Substitutions in a minibinder against a DUF4315 family protein

A methionine stands out from one helix of the target, a DUF4315 family protein from Oscillospiraceae, and both helices of the starting 82-residue minibinder lean against it. Beside it runs a strip of leucine, isoleucine and valine side chains, edged with charged residues.

Target sequence: MSERIESLNRAVERDEQKIQKLQETIKARKEKIRELENAEILSSLNSLSAQGVPVKEIIAAIGSKDADTLMELVAGNEPPSGSGTGSAFQTIKEDMENG

Starting binder sequence: DEEEEDEEEEEELYREALRQLLPMIESYLFFKKLVKAAGGSMSSSTRRAMRRYFKSQIKEMFELVDEEARRRRRRRRRRRAR

The structures and binding effects described here may be plausible, but all are computed and none is measured. Each round alters the current lead, initially the starting binder, and is compared with it. Target residues are always marked as such, and all others belong to the binder.

Round 1. The substitutions are E26F, R51E and K55L. E26, on helix 1, touches target S44 and L48 and hydrogen-bonds to target S47. On helix 2, R51 and K55 lie against target M71, and K55 forms a salt bridge with target D68. With these changes, the binder is predicted to bind far less readily. No reliable pose emerges. Losing two polar interactions while adding a carboxylate near an acidic stretch may be responsible.

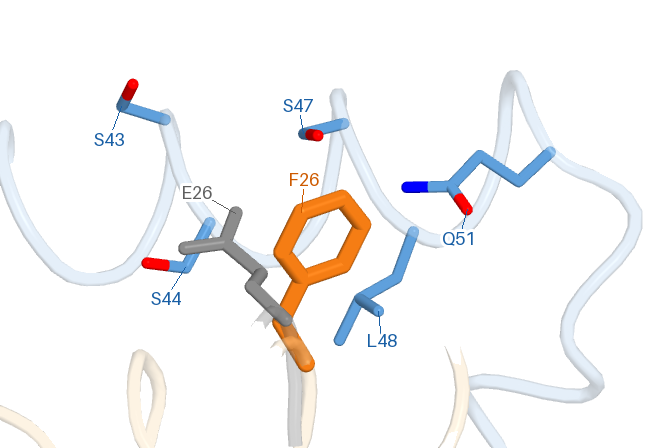
E26F overlaid on the earlier pose near target S44, S47 and L48, with the old side chain gray, the new one orange and target residues blue. These views use one predicted model apiece and draw its polar contacts as dashes; a bond that most other predictions lack is treated as absent in the text.

Round 2. Y14L comes with R82Q. Y14, on helix 1, hydrogen-bonds to the backbone of target I59 and touches target I62 and G63, while terminal R82 has no stable partner. Put simply, the modelled binder sticks about as before, and the lead stays. L14 keeps only target I62, and L18 now reaches target I59, suggesting that the tyrosine's hydrogen bond is dispensable.

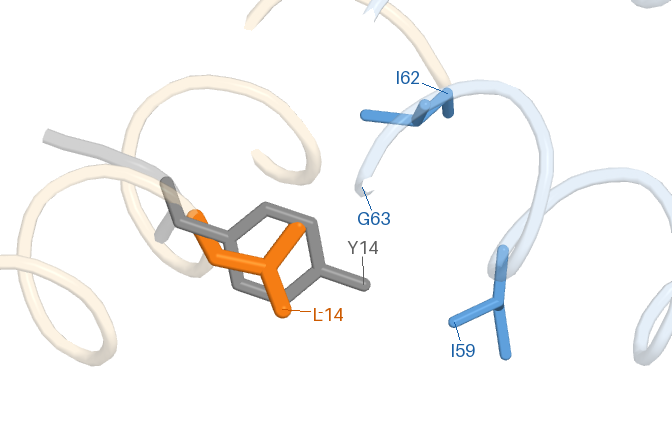
Y14L beside target I59, I62 and G63.

Round 3. Next are R19L, T46Q and K55L. R19, on helix 1, lies along target E37 and I41 and pairs with target E40; T46 has no lasting contact; K55 meets target D68 and M71. If these go ahead, the current lead is predicted to be roughly matched, so it is retained. L19 touches the same three residues and L55 keeps target M71, but both salt bridges disappear. Helix 2 gains contacts as Y28, L29 and K32 lose some, perhaps an even trade.

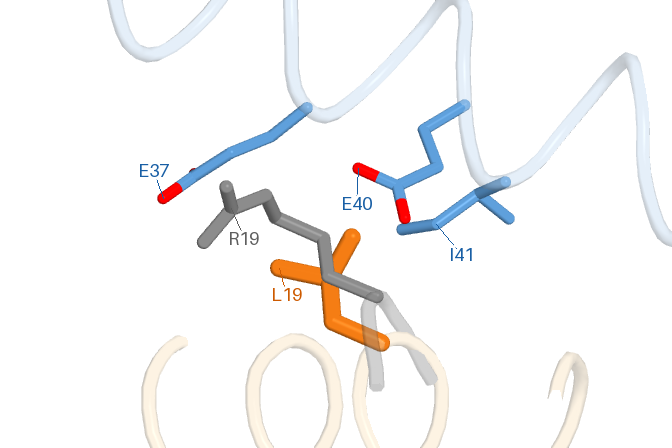
R19L beside target E37, E40 and I41.

Round 4. This round combines R15K, R19Q and F62L. R15 engages target R34, E37 and N38, R19 pairs with target E40, and F62, on helix 2, rests on target I62, K65 and A67. The set is expected to weaken binding greatly. The binder cannot be placed with confidence, possibly because it gives up a broad aromatic face and both arginines at the acidic patch at once.

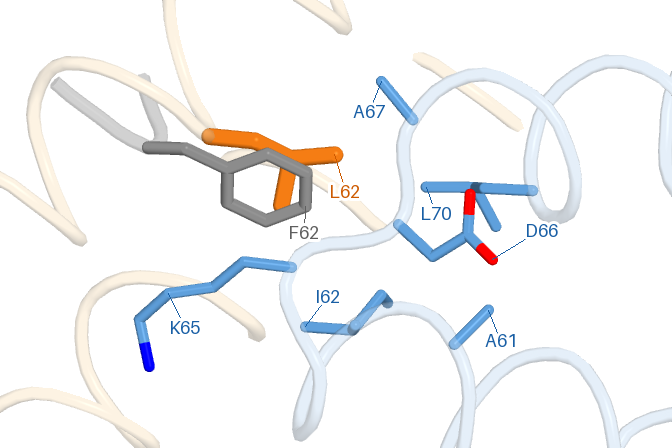
F62L among target I62, K65, A67 and L70.

Round 5. L21A, L29V and F54A shorten side chains that touch target I62, V74 and M71, respectively. The predicted consequence is much worse binding. There is no dependable structure to inspect, but all three remove nonpolar bulk, which probably leaves the hydrophobic strip poorly covered.

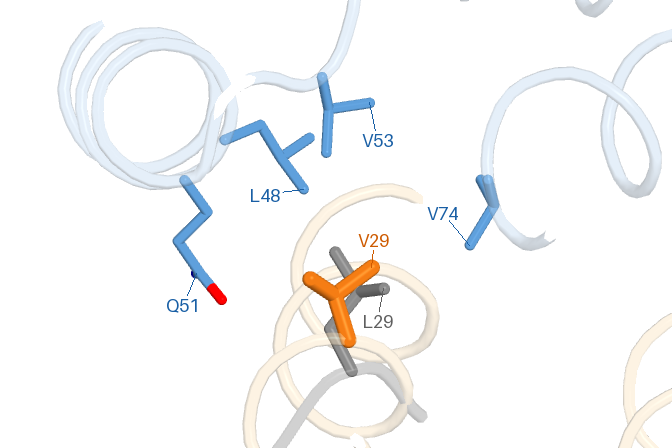
L29V near target L48, Q51, V53 and V74.

Round 6. I25M, Y28M and K55R enter together. On helix 1, I25 touches target L48 and V74, and Y28 touches target M71 and V74; K55 pairs with target D68. So altered, the binder is computed to bind far less readily. M25 reaches further, to target I58, I62 and L70, M28 and R55 keep their predecessors' partners, and K32 loses its hydrogen bond to the backbone of target A75. These contacts do not readily explain so large a drop.

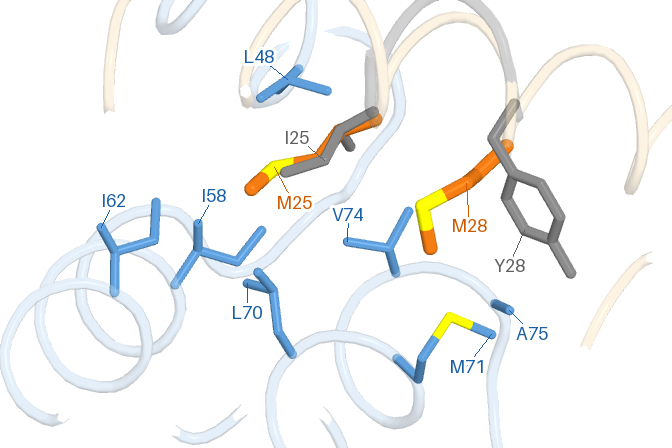
I25M and Y28M near target L48, I62, L70, M71 and V74.

Round 7. The substitutions are E16M, I25A, R47L and I58F. E16 sits near the like charge of target E37, I25 touches target L48 and V74, R47 has no stable partner, and I58, on helix 2, touches target A67 and L70. In short, this binder is predicted to stick more tightly, and it becomes the current lead. F58 adds target M71, A25 keeps both neighbours, L47 meets target E78, and M16 makes no lasting contact. Y28 gains a hydrogen bond to target E78. Relief of charge repulsion may help, as may a small residue leaving room for the new ring, but the contributions cannot be separated.

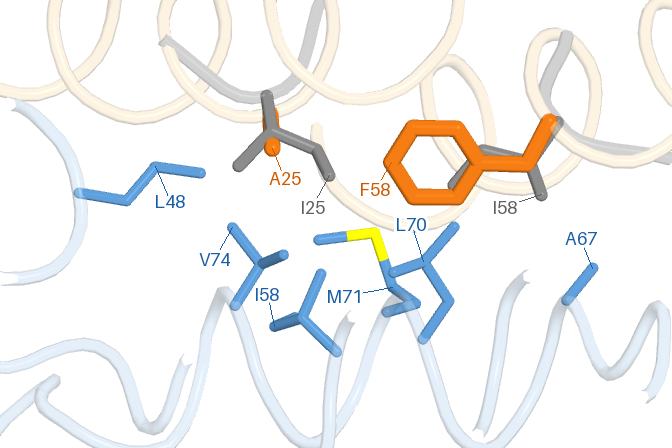
I58F and I25A near target L48, A67, L70, M71 and V74.

Round 8. K55H is paired with F62T. K55 lies against target A67 and M71 and bridges to target D68, while F62 covers target I62, K65 and A67. If both go ahead, the current lead is predicted to remain by far the better binder. No trustworthy pose results. Histidine is mostly uncharged and threonine is small, so both the salt bridge and the packing probably suffer.

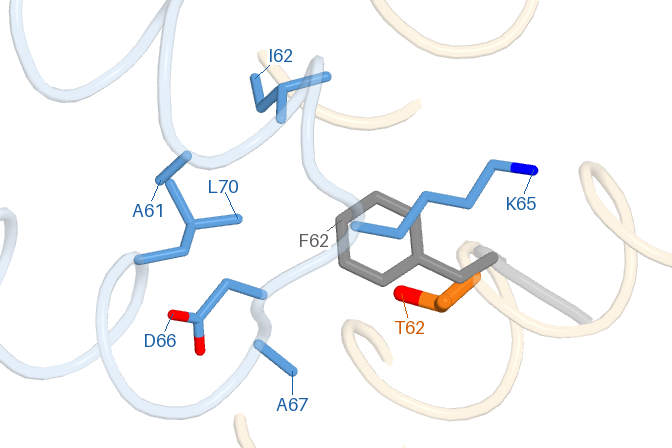
F62T overlaid on the earlier pose near target I62, K65 and A67.

Round 9. This round makes A17G, E26N, L47F and K59A. A17 grazes target I62, E26 hydrogen-bonds to target S47, L47 touches target E78, and K59 touches target A67. Together they are expected to weaken binding sharply. The binder's placement becomes uncertain. Glycine may loosen helix 1, and asparagine may be too short to reach the serine.

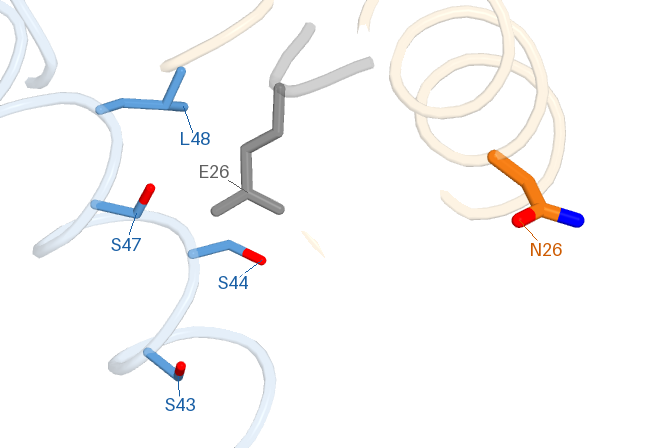
E26N overlaid on the earlier pose near target S44, S47 and L48.

Round 10. L21A, K55L and D66T alter a contact with target I62 and the salt bridges to target D68 and K65, respectively. For this trio, computed binding worsens greatly, and no convincing pose is found. Removing two charge pairs from helix 2 while thinning the hydrophobic centre is a plausible cause.

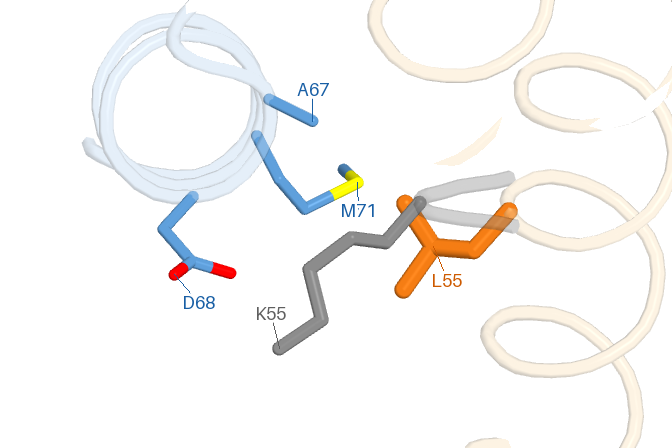
K55L overlaid on the earlier pose near target A67, D68 and M71.

Round 11. D6A accompanies R19I. D6 has no stable partner, while R19 lies on target I41 and forms salt bridges with target E37 and E40. Carrying both, the binder is predicted to bind more readily and becomes the current lead. I19 rests on target E37 and I41, and L22 gains target I41, although Y28 and K32 let go of target E78. Closer nonpolar packing may outweigh the lost bridges. However, leucine here brought no gain in round 3's combination, and D6A may contribute.

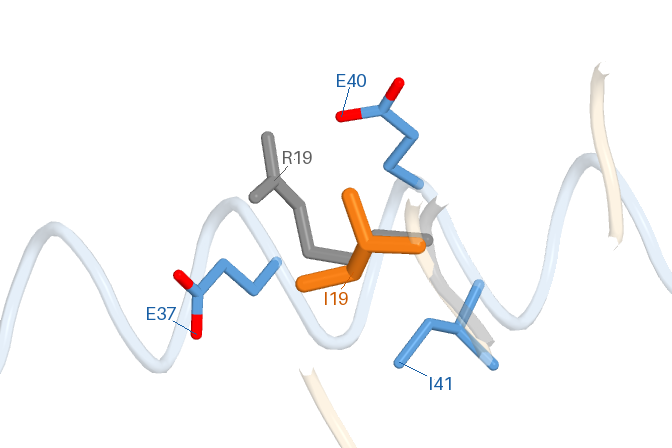
R19I beside target E37, E40 and I41.

Round 12. Next come K32Q, F54T and E67R. K32 hydrogen-bonds to the backbone of target A75, F54 only brushes target M71, and E67 has no lasting contact. Put simply, the modelled binder sticks far less tightly. It has no reliable pose, a larger effect than these light contacts suggest. F54 may also support the binder's own fold, and threonine suits helices poorly.

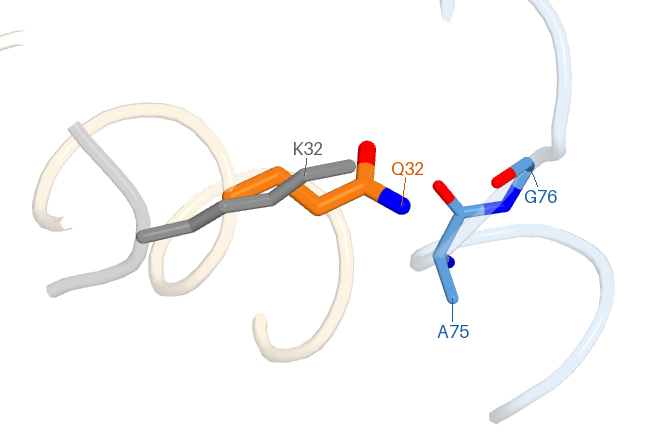
K32Q overlaid on the earlier pose near target A75 and G76.

Round 13. K33R joins K55L. K33, on helix 1, hydrogen-bonds to target Q51, and K55 touches target A67 and M71 while pairing with target D68. If the pair goes ahead, the current lead is expected to be much the stronger binder. The variant has no clear placement. The lost salt bridge is a suspect, but K55L was tolerated in round 3, so any cost seems to depend on context.

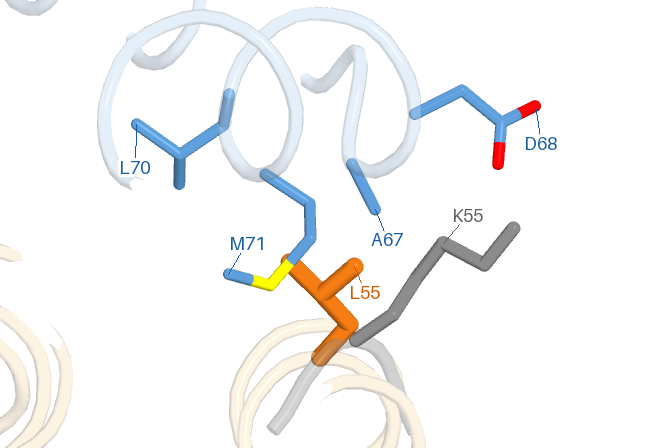
K55L overlaid on the earlier pose near target A67, D68, L70 and M71.

Round 14. E12H, L18M and P23R all lie on helix 1. E12 has no stable partner, L18 touches target I41 and I62, and P23 grazes target S44. They are expected to improve binding, and the variant becomes the current lead. H12 hydrogen-bonds to target E37, M18 keeps both isoleucines, and R23 forms a salt bridge with target E40. R15 and M16 also settle against target E37, while Y14 loses its hold on target I59, I62 and G63. Better pairing with the acidic patch and removal of a helix-distorting proline are both likely contributors.

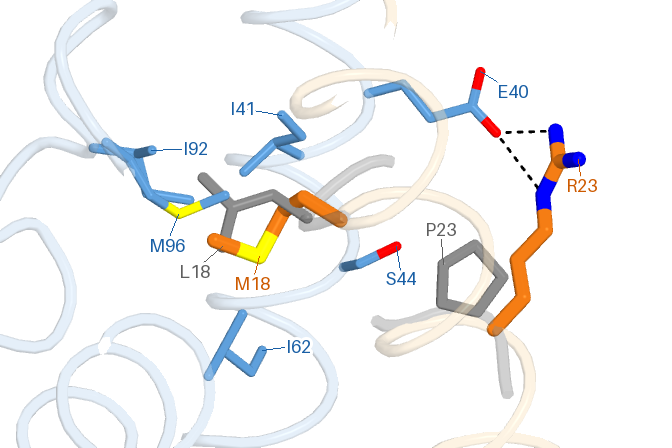
L18M and P23R near target E40, I41, S44 and I62.

Round 15. The substitutions are E10S, Y14F, Y28R and F62E. E10 has no lasting contact and Y14 only skims target K65, whereas Y28 covers target M71, V74 and A75, and F62 covers target I62, K65 and A67. The predicted consequence is a steep loss of binding, with no dependable pose. Putting charges where two rings lay on largely nonpolar surface is the likeliest reason.

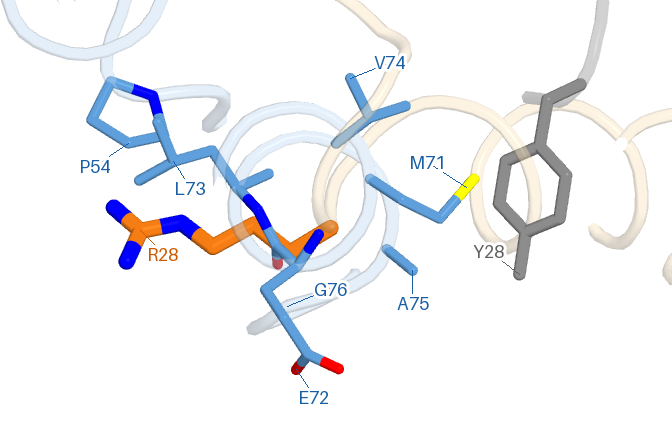
Y28R overlaid on the earlier pose near target M71, V74 and A75.

Round 16. K55L and D66T replace the salt-bridge partners of target D68 and K65. With these two, the binder is computed to bind far less readily, and its position is unresolved. This echoes round 10 without L21A, strengthening the inference that losing both bridges together is costly.

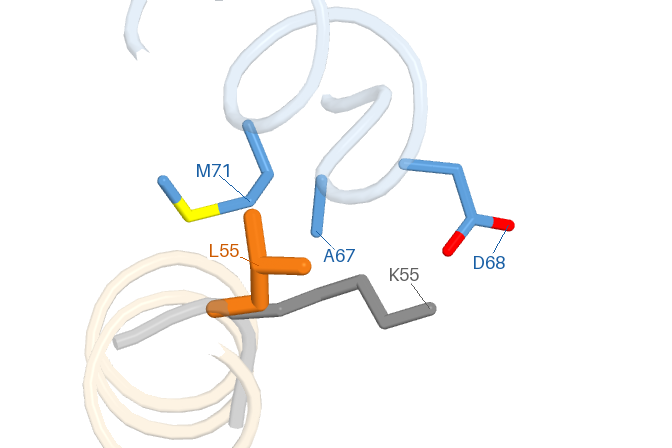
K55L overlaid on the earlier pose beside target A67, D68 and M71.

Round 17. K33R comes with R80A. K33 now makes only glancing contact with target Q51, and R80, late in helix 2, has no stable partner. In short, the binder is predicted to stick about as before, and the lead is unchanged. R33 hydrogen-bonds to target Q51, but such a bond at the rim probably competes with water and adds little.

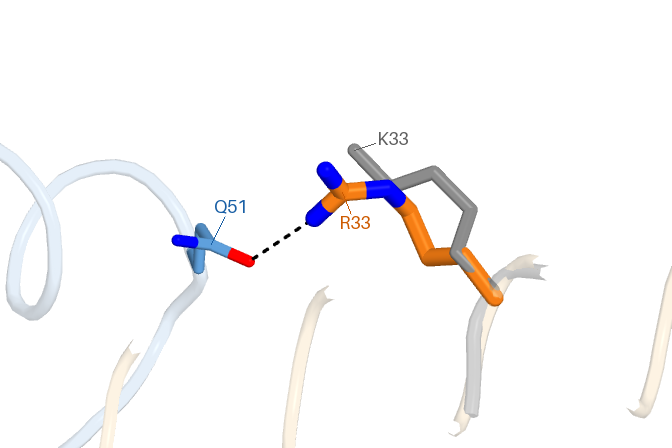
K33R beside target Q51.

Round 18. K33R, K36R and K55L are combined. K33 brushes target Q51, K36 has no lasting contact, and K55 meets target A67, D68 and M71. If these go ahead, the current lead is predicted to be about matched, so it stays. R33 hydrogen-bonds to target Q51, and L55 keeps all three neighbours without the salt bridge. The contacts do not explain the contrast with round 13; either K36R or the round 14 substitutions may cushion the change.

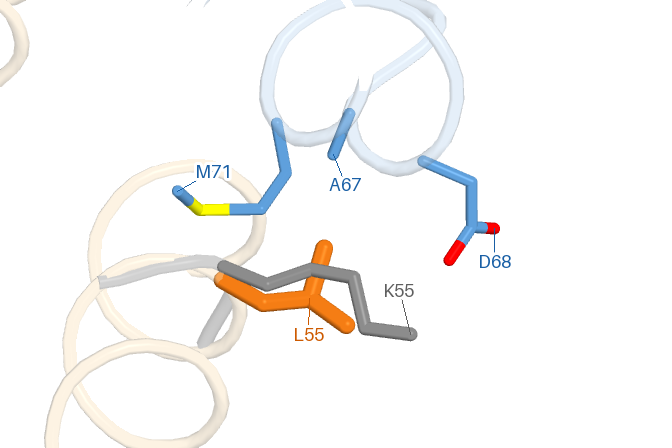
K55L against target A67, D68 and M71.

The best design overall is the lead from round 14, which is predicted to bind far better than the start. It carries E16M, I25A, R47L and I58F from round 7, D6A and R19I from round 11, and E12H, L18M and P23R from round 14.

Final binder sequence: DEEEEAEEEEEHLYRMAMIQLLRMAESYLFFKKLVKAAGGSMSSSTLRAMRRYFKSQFKEMFELVDEEARRRRRRRRRRRAR

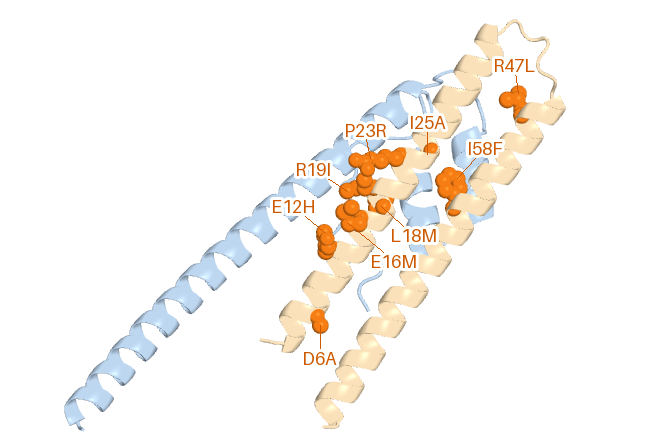
The whole final complex, with the target pale blue, the binder pale orange and side chains that differ from the start as orange spheres.

For this target, the predictions favor a continuous nonpolar face spanning both binder helices. M18, I19, L21 and L22 cover target I41, L45 and I62, while a small A25 and a full-length L29 meet target V74. Aromatic Y28, F54 and F58 gather around target M71, and F62 lies across target I62, K65 and A67. Since every substitution came in a group, these preferences are inferred from combinations.

Around that face, the predictions favor complementary polar groups: H12, R15 and R23 toward target E37 and E40, E26 toward target S44 and S47, and K55 and D66 opposite target D68 and K65. Position 14 and the tail appear more forgiving, and leucine at 55 is tolerated only in some settings. The predictions argue against acidic residues facing target E37, proline or glycine within helix 1, trimming L21, L29 and F54 together, replacing E26 or the rings at 28 and 62, and giving up the salt bridges at 55 and 66 at once.